Q: What are the two sequences?

A: The target is the small ribosomal subunit protein bS20 from Actinomycetes: MANIKSQQKRNKTNERARLRNKSVKSSLRTAVRAFREAAHAGDKEKAAELLVSTNRKLDKAASKGVIHKNQAANKKSALAQALNKL

The starting binder is a nanobody (VHH): QVQLVESGGGLVQAGGSLRLSCAASRSVSNIIYMGWYRQAPGKQRELVADILKGGSAYYADSVKGRFTIARDNAKNTAYLQMNSLKPEDTAVYYCNALILGRRAVYLWGQGTQVTVSS

A model of the two together, with the target as the first chain:
Amino acid sequence: MANIKSQQKRNKTNERARLRNKSVKSSLRTAVRAFREAAHAGDKEKAAELLVSTNRKLDKAASKGVIHKNQAANKKSALAQALNKL
Amino acid sequence: QVQLVESGGGLVQAGGSLRLSCAASRSVSNIIYMGWYRQAPGKQRELVADILKGGSAYYADSVKGRFTIARDNAKNTAYLQMNSLKPEDTAVYYCNALILGRRAVYLWGQGTQVTVSS
């Protein structure tokens, strides 16, 4: 009985964590796509603003452990390089 | 060569206030972004607040309502007004900027220590 209640609590907590991580990763993907669309359109100022908002999301995701800090750093560097080519 | 110069750090008692300043060392035409990060000993650097050229500001949840970021584009300067300071705000505060010219360049300041005693 205690094991069943403890397992049910862990399952509920794991599902909340899974949904949070999925939502954060989906938000990151959407932000990167918006940046790429602005960059493709040649809108350098819009792309720079989207880069800033995407970096905010990357840093937040790393601080929450949704992604590793190295993943966040690599992505921020890649976005900055892409912006520089405009 | 553009540098970011930080000032305004120091020692303050809990409940007190400090105002940080971050100025570009010379005039630059298109600073898209200015922001503040902080790093406490043994912790990762975290975003505190930032502000875009158009005035849109962001605040970390831990400082919302207590800190205010502003920028003076004519002076290429950002200000962080820190009110109702708590011991957990103790950190080195770093200024950061994104300058958009021929190349997009991120610059970092040297850091300024803020210490909040109980």

Q: Where does the nanobody sit?

A: It lies against a helical face of the target. Binder I32, Y33, L52, L100 and Y106 cover a patch around target A48, L51 and V52. Binder D50 forms a salt bridge with target R56, while binder N30 and K53 engage target E45. The CDR3 backbone hydrogen-bonds to target K44 and N84.

All structures and changes in binding here are computed, not measured. Residues are numbered sequentially along each chain, not by an antibody scheme. Each step is compared with the reference, the best design up to that point.

Q: What does R103S in CDR3 do?

A: It is predicted to weaken binding. Binder R103 only grazes target N84, yet with serine the model cannot place the nanobody reliably. So faint a contact does not explain the loss, and the arginine stays.

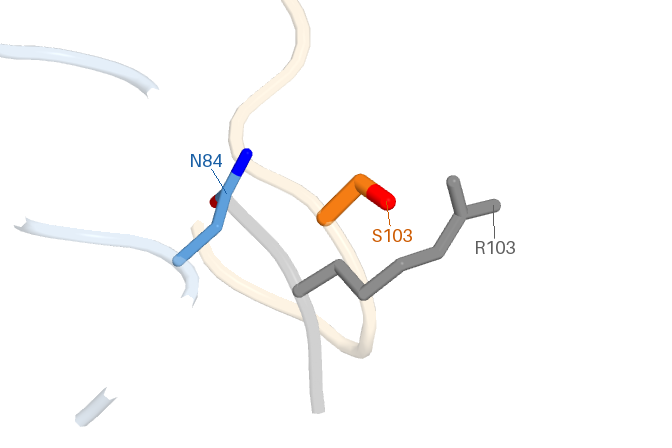
R103S is shown near target N84, with the old side chain gray, the new one orange and target residues blue. The close-ups each come from a single predicted structure, whose polar contacts are dashed; only those that persist from model to model count as bonds in the text.

Q: And R102H, next door?

A: The prediction is neutral, so the reference is unchanged. Binder R102 hydrogen-bonds to target K44 through its backbone, which histidine could also supply. That may explain the tolerance, although the variant's pose is too uncertain to confirm that the bond survives.

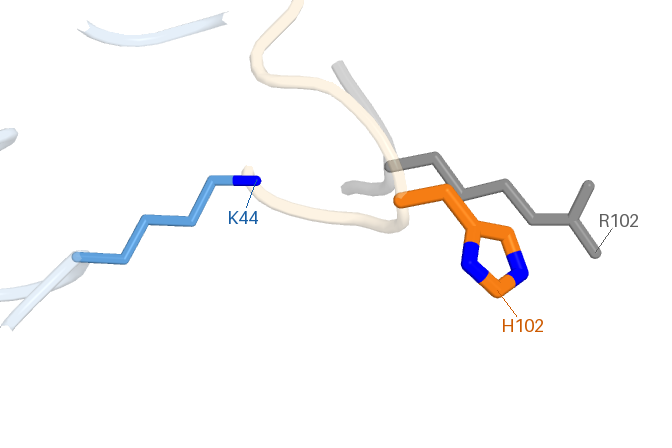
R102H is shown with target K44.

Q: What about L100W, also in CDR3?

A: This mutation is predicted to be deleterious. The leucine rests against target K44, E45 and A48, while the tryptophan variant has no dependable pose. A large, rigid indole may fit poorly where a smaller aliphatic side chain lies against the helix.

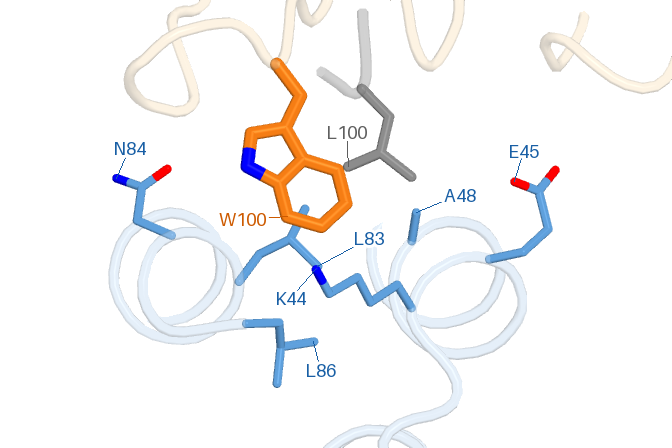
L100W is shown with target K44, E45, A48, L83, N84 and L86.

Q: How does L100Y compare with the reference?

A: Predicted binding is weaker here too. The leucine's packing around target A48 again gives way to an uncertain placement. With both aromatics falling short, the site seems to prefer leucine's compact shape, and L100 is retained.

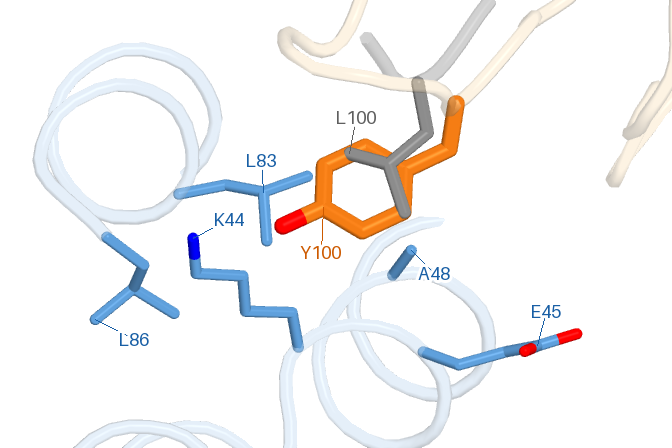
L100Y is shown with target K44, E45, A48, L83 and L86.

Q: What happens with Y106K, further along CDR3?

A: It is expected to weaken binding. The tyrosine lies against target L51, and the lysine variant finds no clear position. A flexible, charged chain is probably a poor substitute for a broad ring beside a hydrophobic residue.

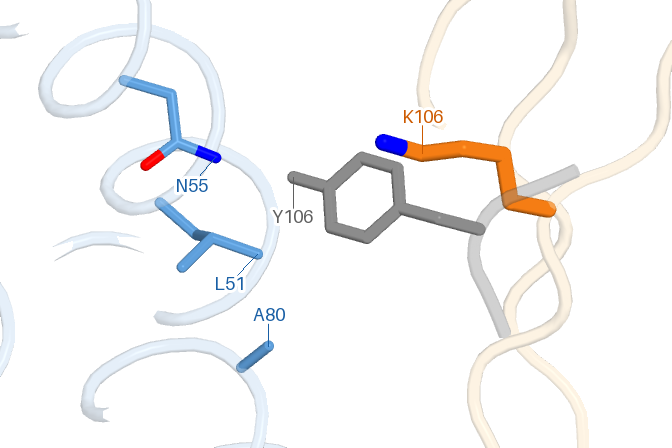
Y106K is shown with target L51, N55 and A80.

Q: And L98K, near the start of that loop?

A: The model rates it deleterious. Binder L98 sits just within reach of target A48 and V52, and with lysine the binding mode becomes uncertain. Even a light contact may need to stay nonpolar when it faces such a patch.

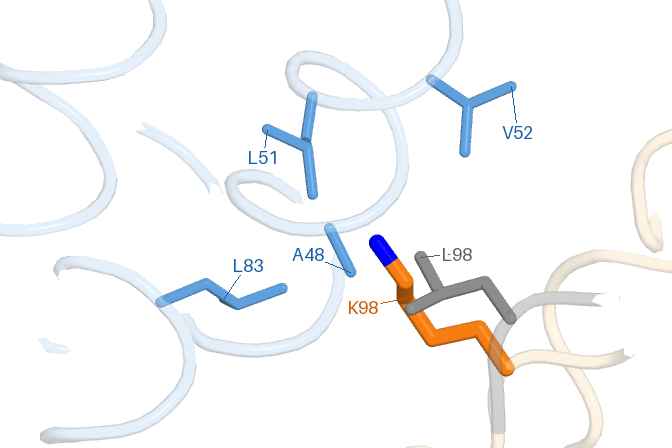
L98K is shown with target A48, L51, V52 and L83.

Q: What does A104G do in CDR3?

A: Weaker binding is predicted. The alanine nestles against target L83, and its backbone hydrogen-bonds to target N84. Glycine removes the methyl group and allows more backbone motion, either of which might be why the variant has no reliable pose. The starting design remains the reference.

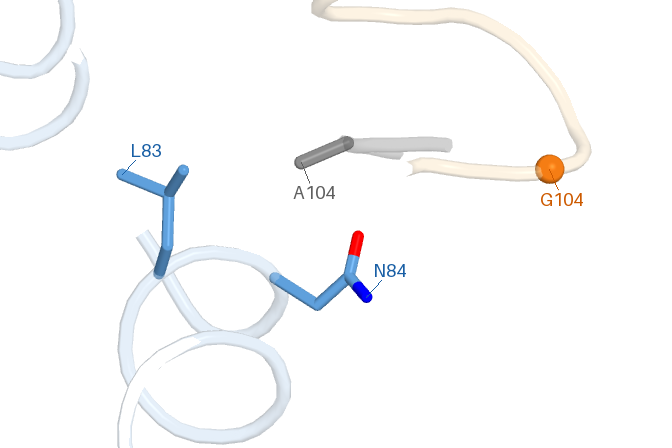
A104G is overlaid on the earlier design's pose, with target L83 and N84.

Q: What about Y58Q in CDR2?

A: It is predicted to be beneficial, and becomes the new reference. Tyrosine and glutamine both lie against target R56, so the contacts do not explain the gain. A slimmer, flexible polar side chain may simply sit more comfortably beside the arginine.

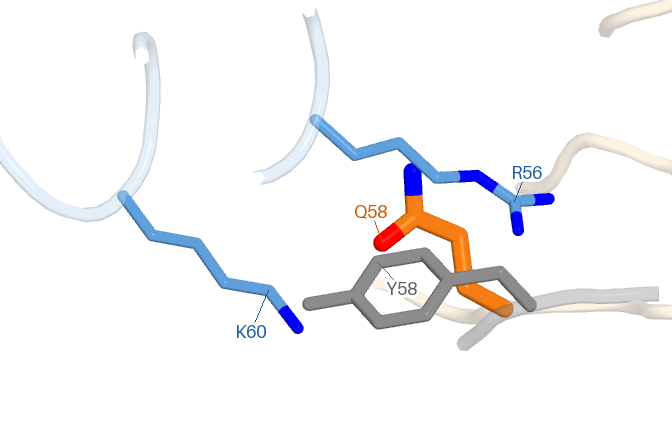
Y58Q is shown with target R56 and K60.

Q: On that background, how does A104W fare?

A: The predicted effect is deleterious, so it is dropped. In place of alanine's contacts with target L83 and N84, the model offers no trustworthy arrangement. Taken with the glycine result, this suggests the position wants a side chain, but a small one.

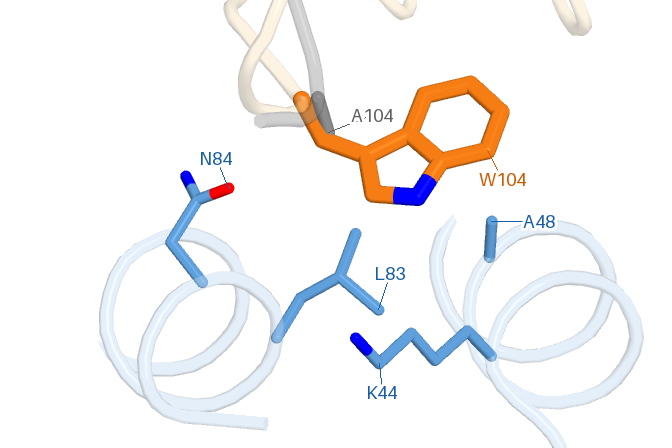
A104W is shown with target K44, A48, L83 and N84.

Q: And Y106Q?

A: It is predicted to weaken binding greatly. In this reference the tyrosine only brushes target L51, V52 and N55, yet glutamine leaves the complex poorly defined. Those light contacts hardly account for so large a loss, but like lysine, glutamine lacks the ring, which may support the interface or CDR3 itself.

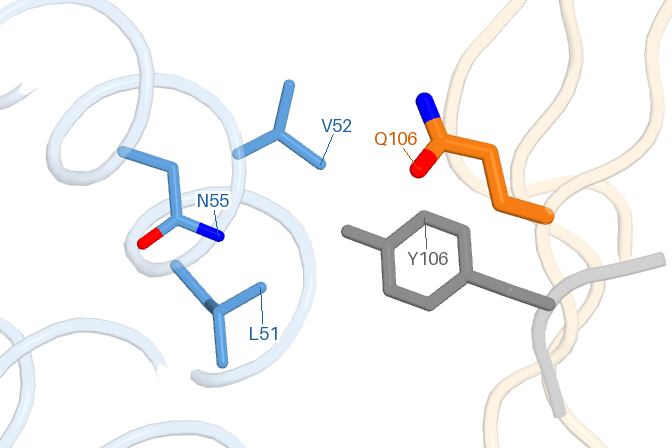
Y106Q is shown with target L51, V52 and N55.

Q: What happens with D50Q in CDR2?

A: Predicted binding falls sharply. Binder D50 makes the salt bridge to target R56, and the glutamine variant cannot be positioned with confidence. An amide can hydrogen-bond but carries no negative charge, so the charge pairing is probably what matters.

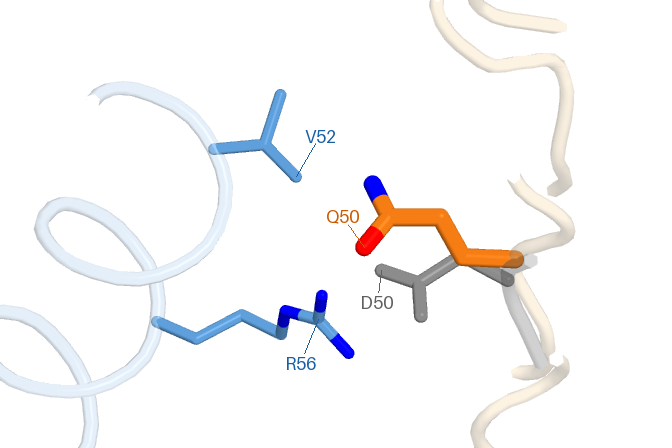
D50Q is shown with target V52 and R56.

Q: What about Y33N in CDR1?

A: This one is predicted to strengthen binding, and joins Y58Q in the reference. Asparagine keeps the contact that tyrosine makes with target V52. No new interaction explains the improvement, though the smaller side chain may let the nanobody settle more easily against the helix.

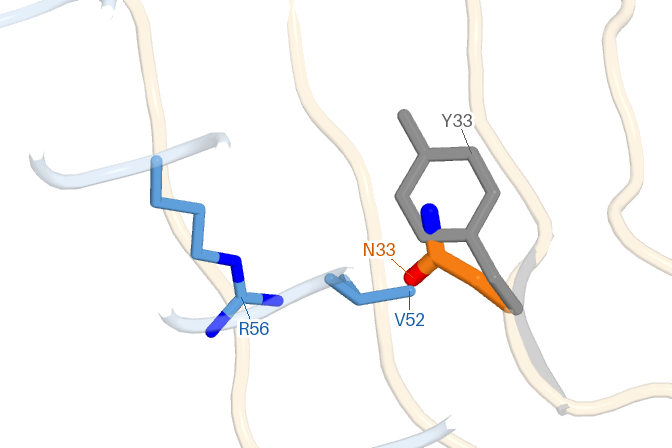
Y33N is shown with target V52 and R56.

Q: And L52A in CDR2?

A: The model finds it beneficial, so the reference now carries Y33N/L52A/Y58Q. The leucine presses against target V52 and R56, whereas alanine only skims them.

Contacts change elsewhere too. Binder I32 gains target V52 and loses target E49, and the binder's framework Y37 gains hydrogen bonds to target D59 and K76. Binder N30 and K53 both let go of target E45. Removing bulk seems to let the nanobody shift into a better overall fit, even at the cost of a salt bridge.

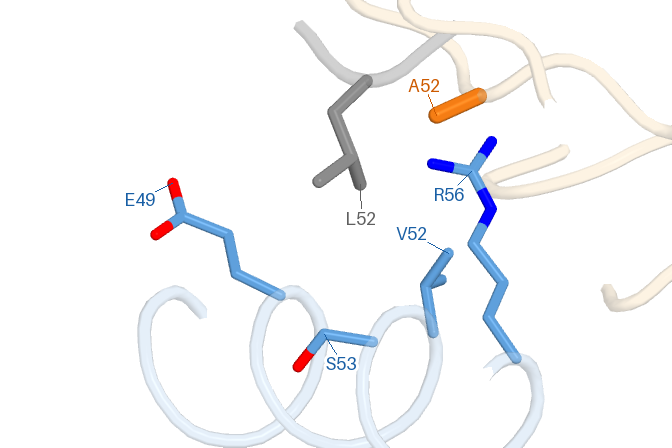
L52A is shown with target E49, V52, S53 and R56.

Q: What does A104W do in this new setting?

A: It is predicted to be strongly deleterious. Alanine now sits against target A80. Tryptophan instead reaches target A48, L51, L83 and N84, and keeps the backbone hydrogen bond to N84.

However, binder I32 loses target V52, binder L100 loses target K44, and binder Y106 loses its hydrogen bond to the backbone of target K76. The indole appears to win its own contacts by displacing other parts of the binder, so alanine stays.

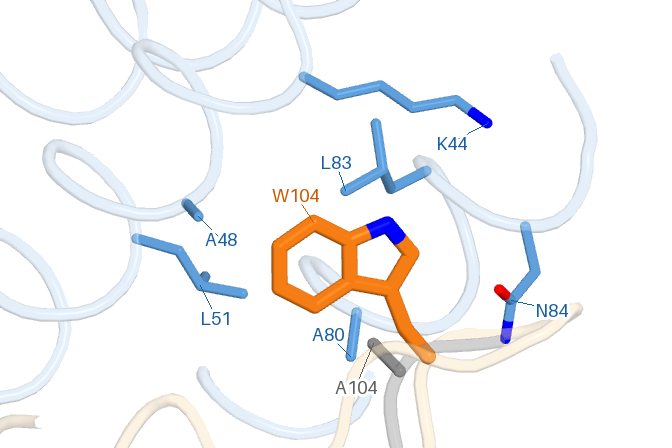
A104W is shown with target K44, A48, L51, A80, L83 and N84.

Q: What about Y59E in CDR2?

A: Much weaker binding is predicted. The backbone of binder Y59 hydrogen-bonds to target K60, while glutamate makes no lasting contact with the target. The hydrogen bond from the binder's framework Q44 to target H68 also disappears. Since glutamate has the same backbone, the effect is presumably indirect, perhaps because the tyrosine ring helps hold this stretch in place.

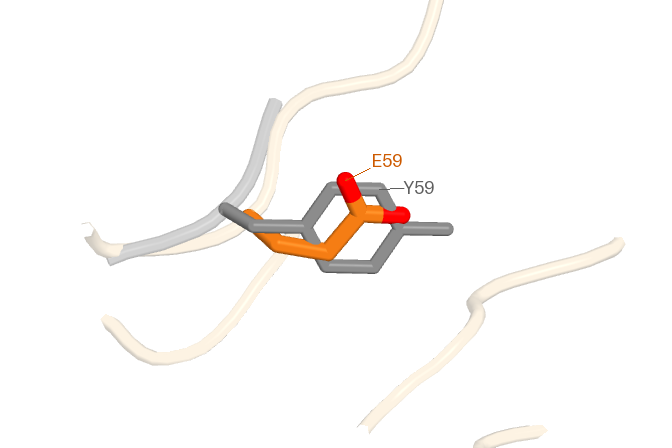
Y59E is shown with no target residue close enough to be drawn.

Q: And D50G?

A: It is predicted to be highly deleterious. The aspartate still pairs with target R56, though it now also lies near the like-charged target D59. Glycine removes both the attraction and the repulsion, and no dependable pose remains. As with glutamine, losing the salt bridge seems to dominate.

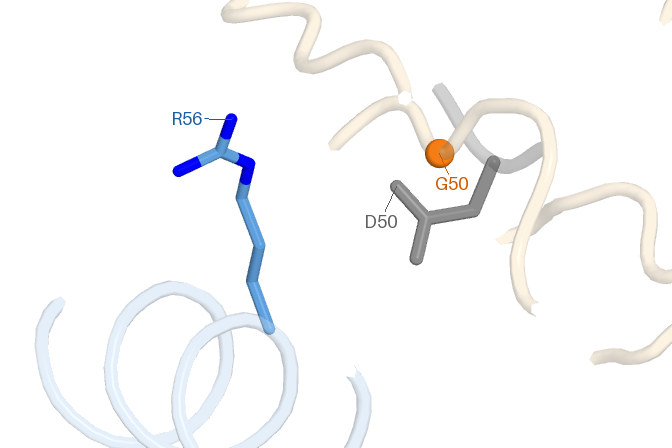
D50G is shown with target R56.

Q: How does Y106S fare?

A: The model predicts a large loss of binding. In this reference the tyrosine hydrogen-bonds to target N55 and the backbone of target K76, and lies against target K76 and A80. Serine holds no consistent contact, and the bond between binder Q44 and target H68 is lost too. Serine keeps a hydroxyl but, like lysine and glutamine, lacks the ring that probably provides both packing and precise reach.

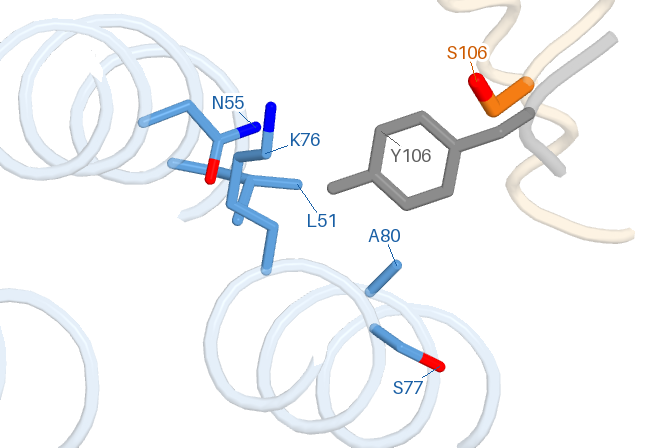
Y106S is shown with target L51, N55, K76, S77 and A80.

Q: And L98S?

A: It is predicted to weaken binding substantially. Binder L98 now rests against target L51, and the serine variant cannot be placed reliably. With both a long charged and a short polar replacement faring worse, hydrophobic contact looks important here.

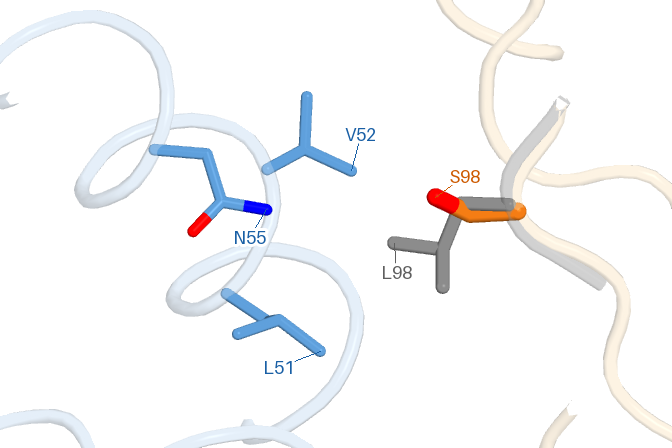
L98S is overlaid on the earlier design's pose, with target L51, V52 and N55.

Q: Which design comes out best overall?

A: The one carrying Y33N/L52A/Y58Q is predicted to bind far better than the start, although its modelled interface is only moderately confident.

Its sequence is: QVQLVESGGGLVQAGGSLRLSCAASRSVSNIINMGWYRQAPGKQRELVADIAKGGSAQYADSVKGRFTIARDNAKNTAYLQMNSLKPEDTAVYYCNALILGRRAVYLWGQGTQVTVSS

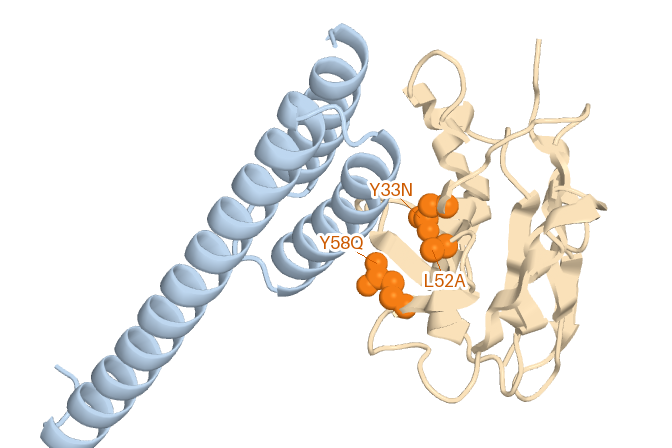
The whole final complex is shown with the target pale blue, the binder pale orange and the side chains that differ from the start as orange spheres.

Q: What does this target want from a binder?

A: The predictions favor a negative charge at binder position 50 to pair with target R56, and leucines at binder 98 and 100 against target L51 and K44. They favor tyrosine at binder 106, reaching target N55, K76 and A80, and alanine at binder 104, beside target A80 and N84. Binder Y59 and R103 are also worth keeping, for less clear reasons. Framework residues extend the modelled interface, with binder Y37 bonding to target D59 and K76, binder Q44 to target H68, and binder D61 to target K60, though none is tested by mutation.

Around target V52 and R56, the predictions favor less bulk on the binder: asparagine at 33, alanine at 52 and glutamine at 58. They argue against removing the charge at binder 50, putting polar residues at 98 or aromatics at 100, giving up the ring at 59 or 106, and using glycine or tryptophan at 104.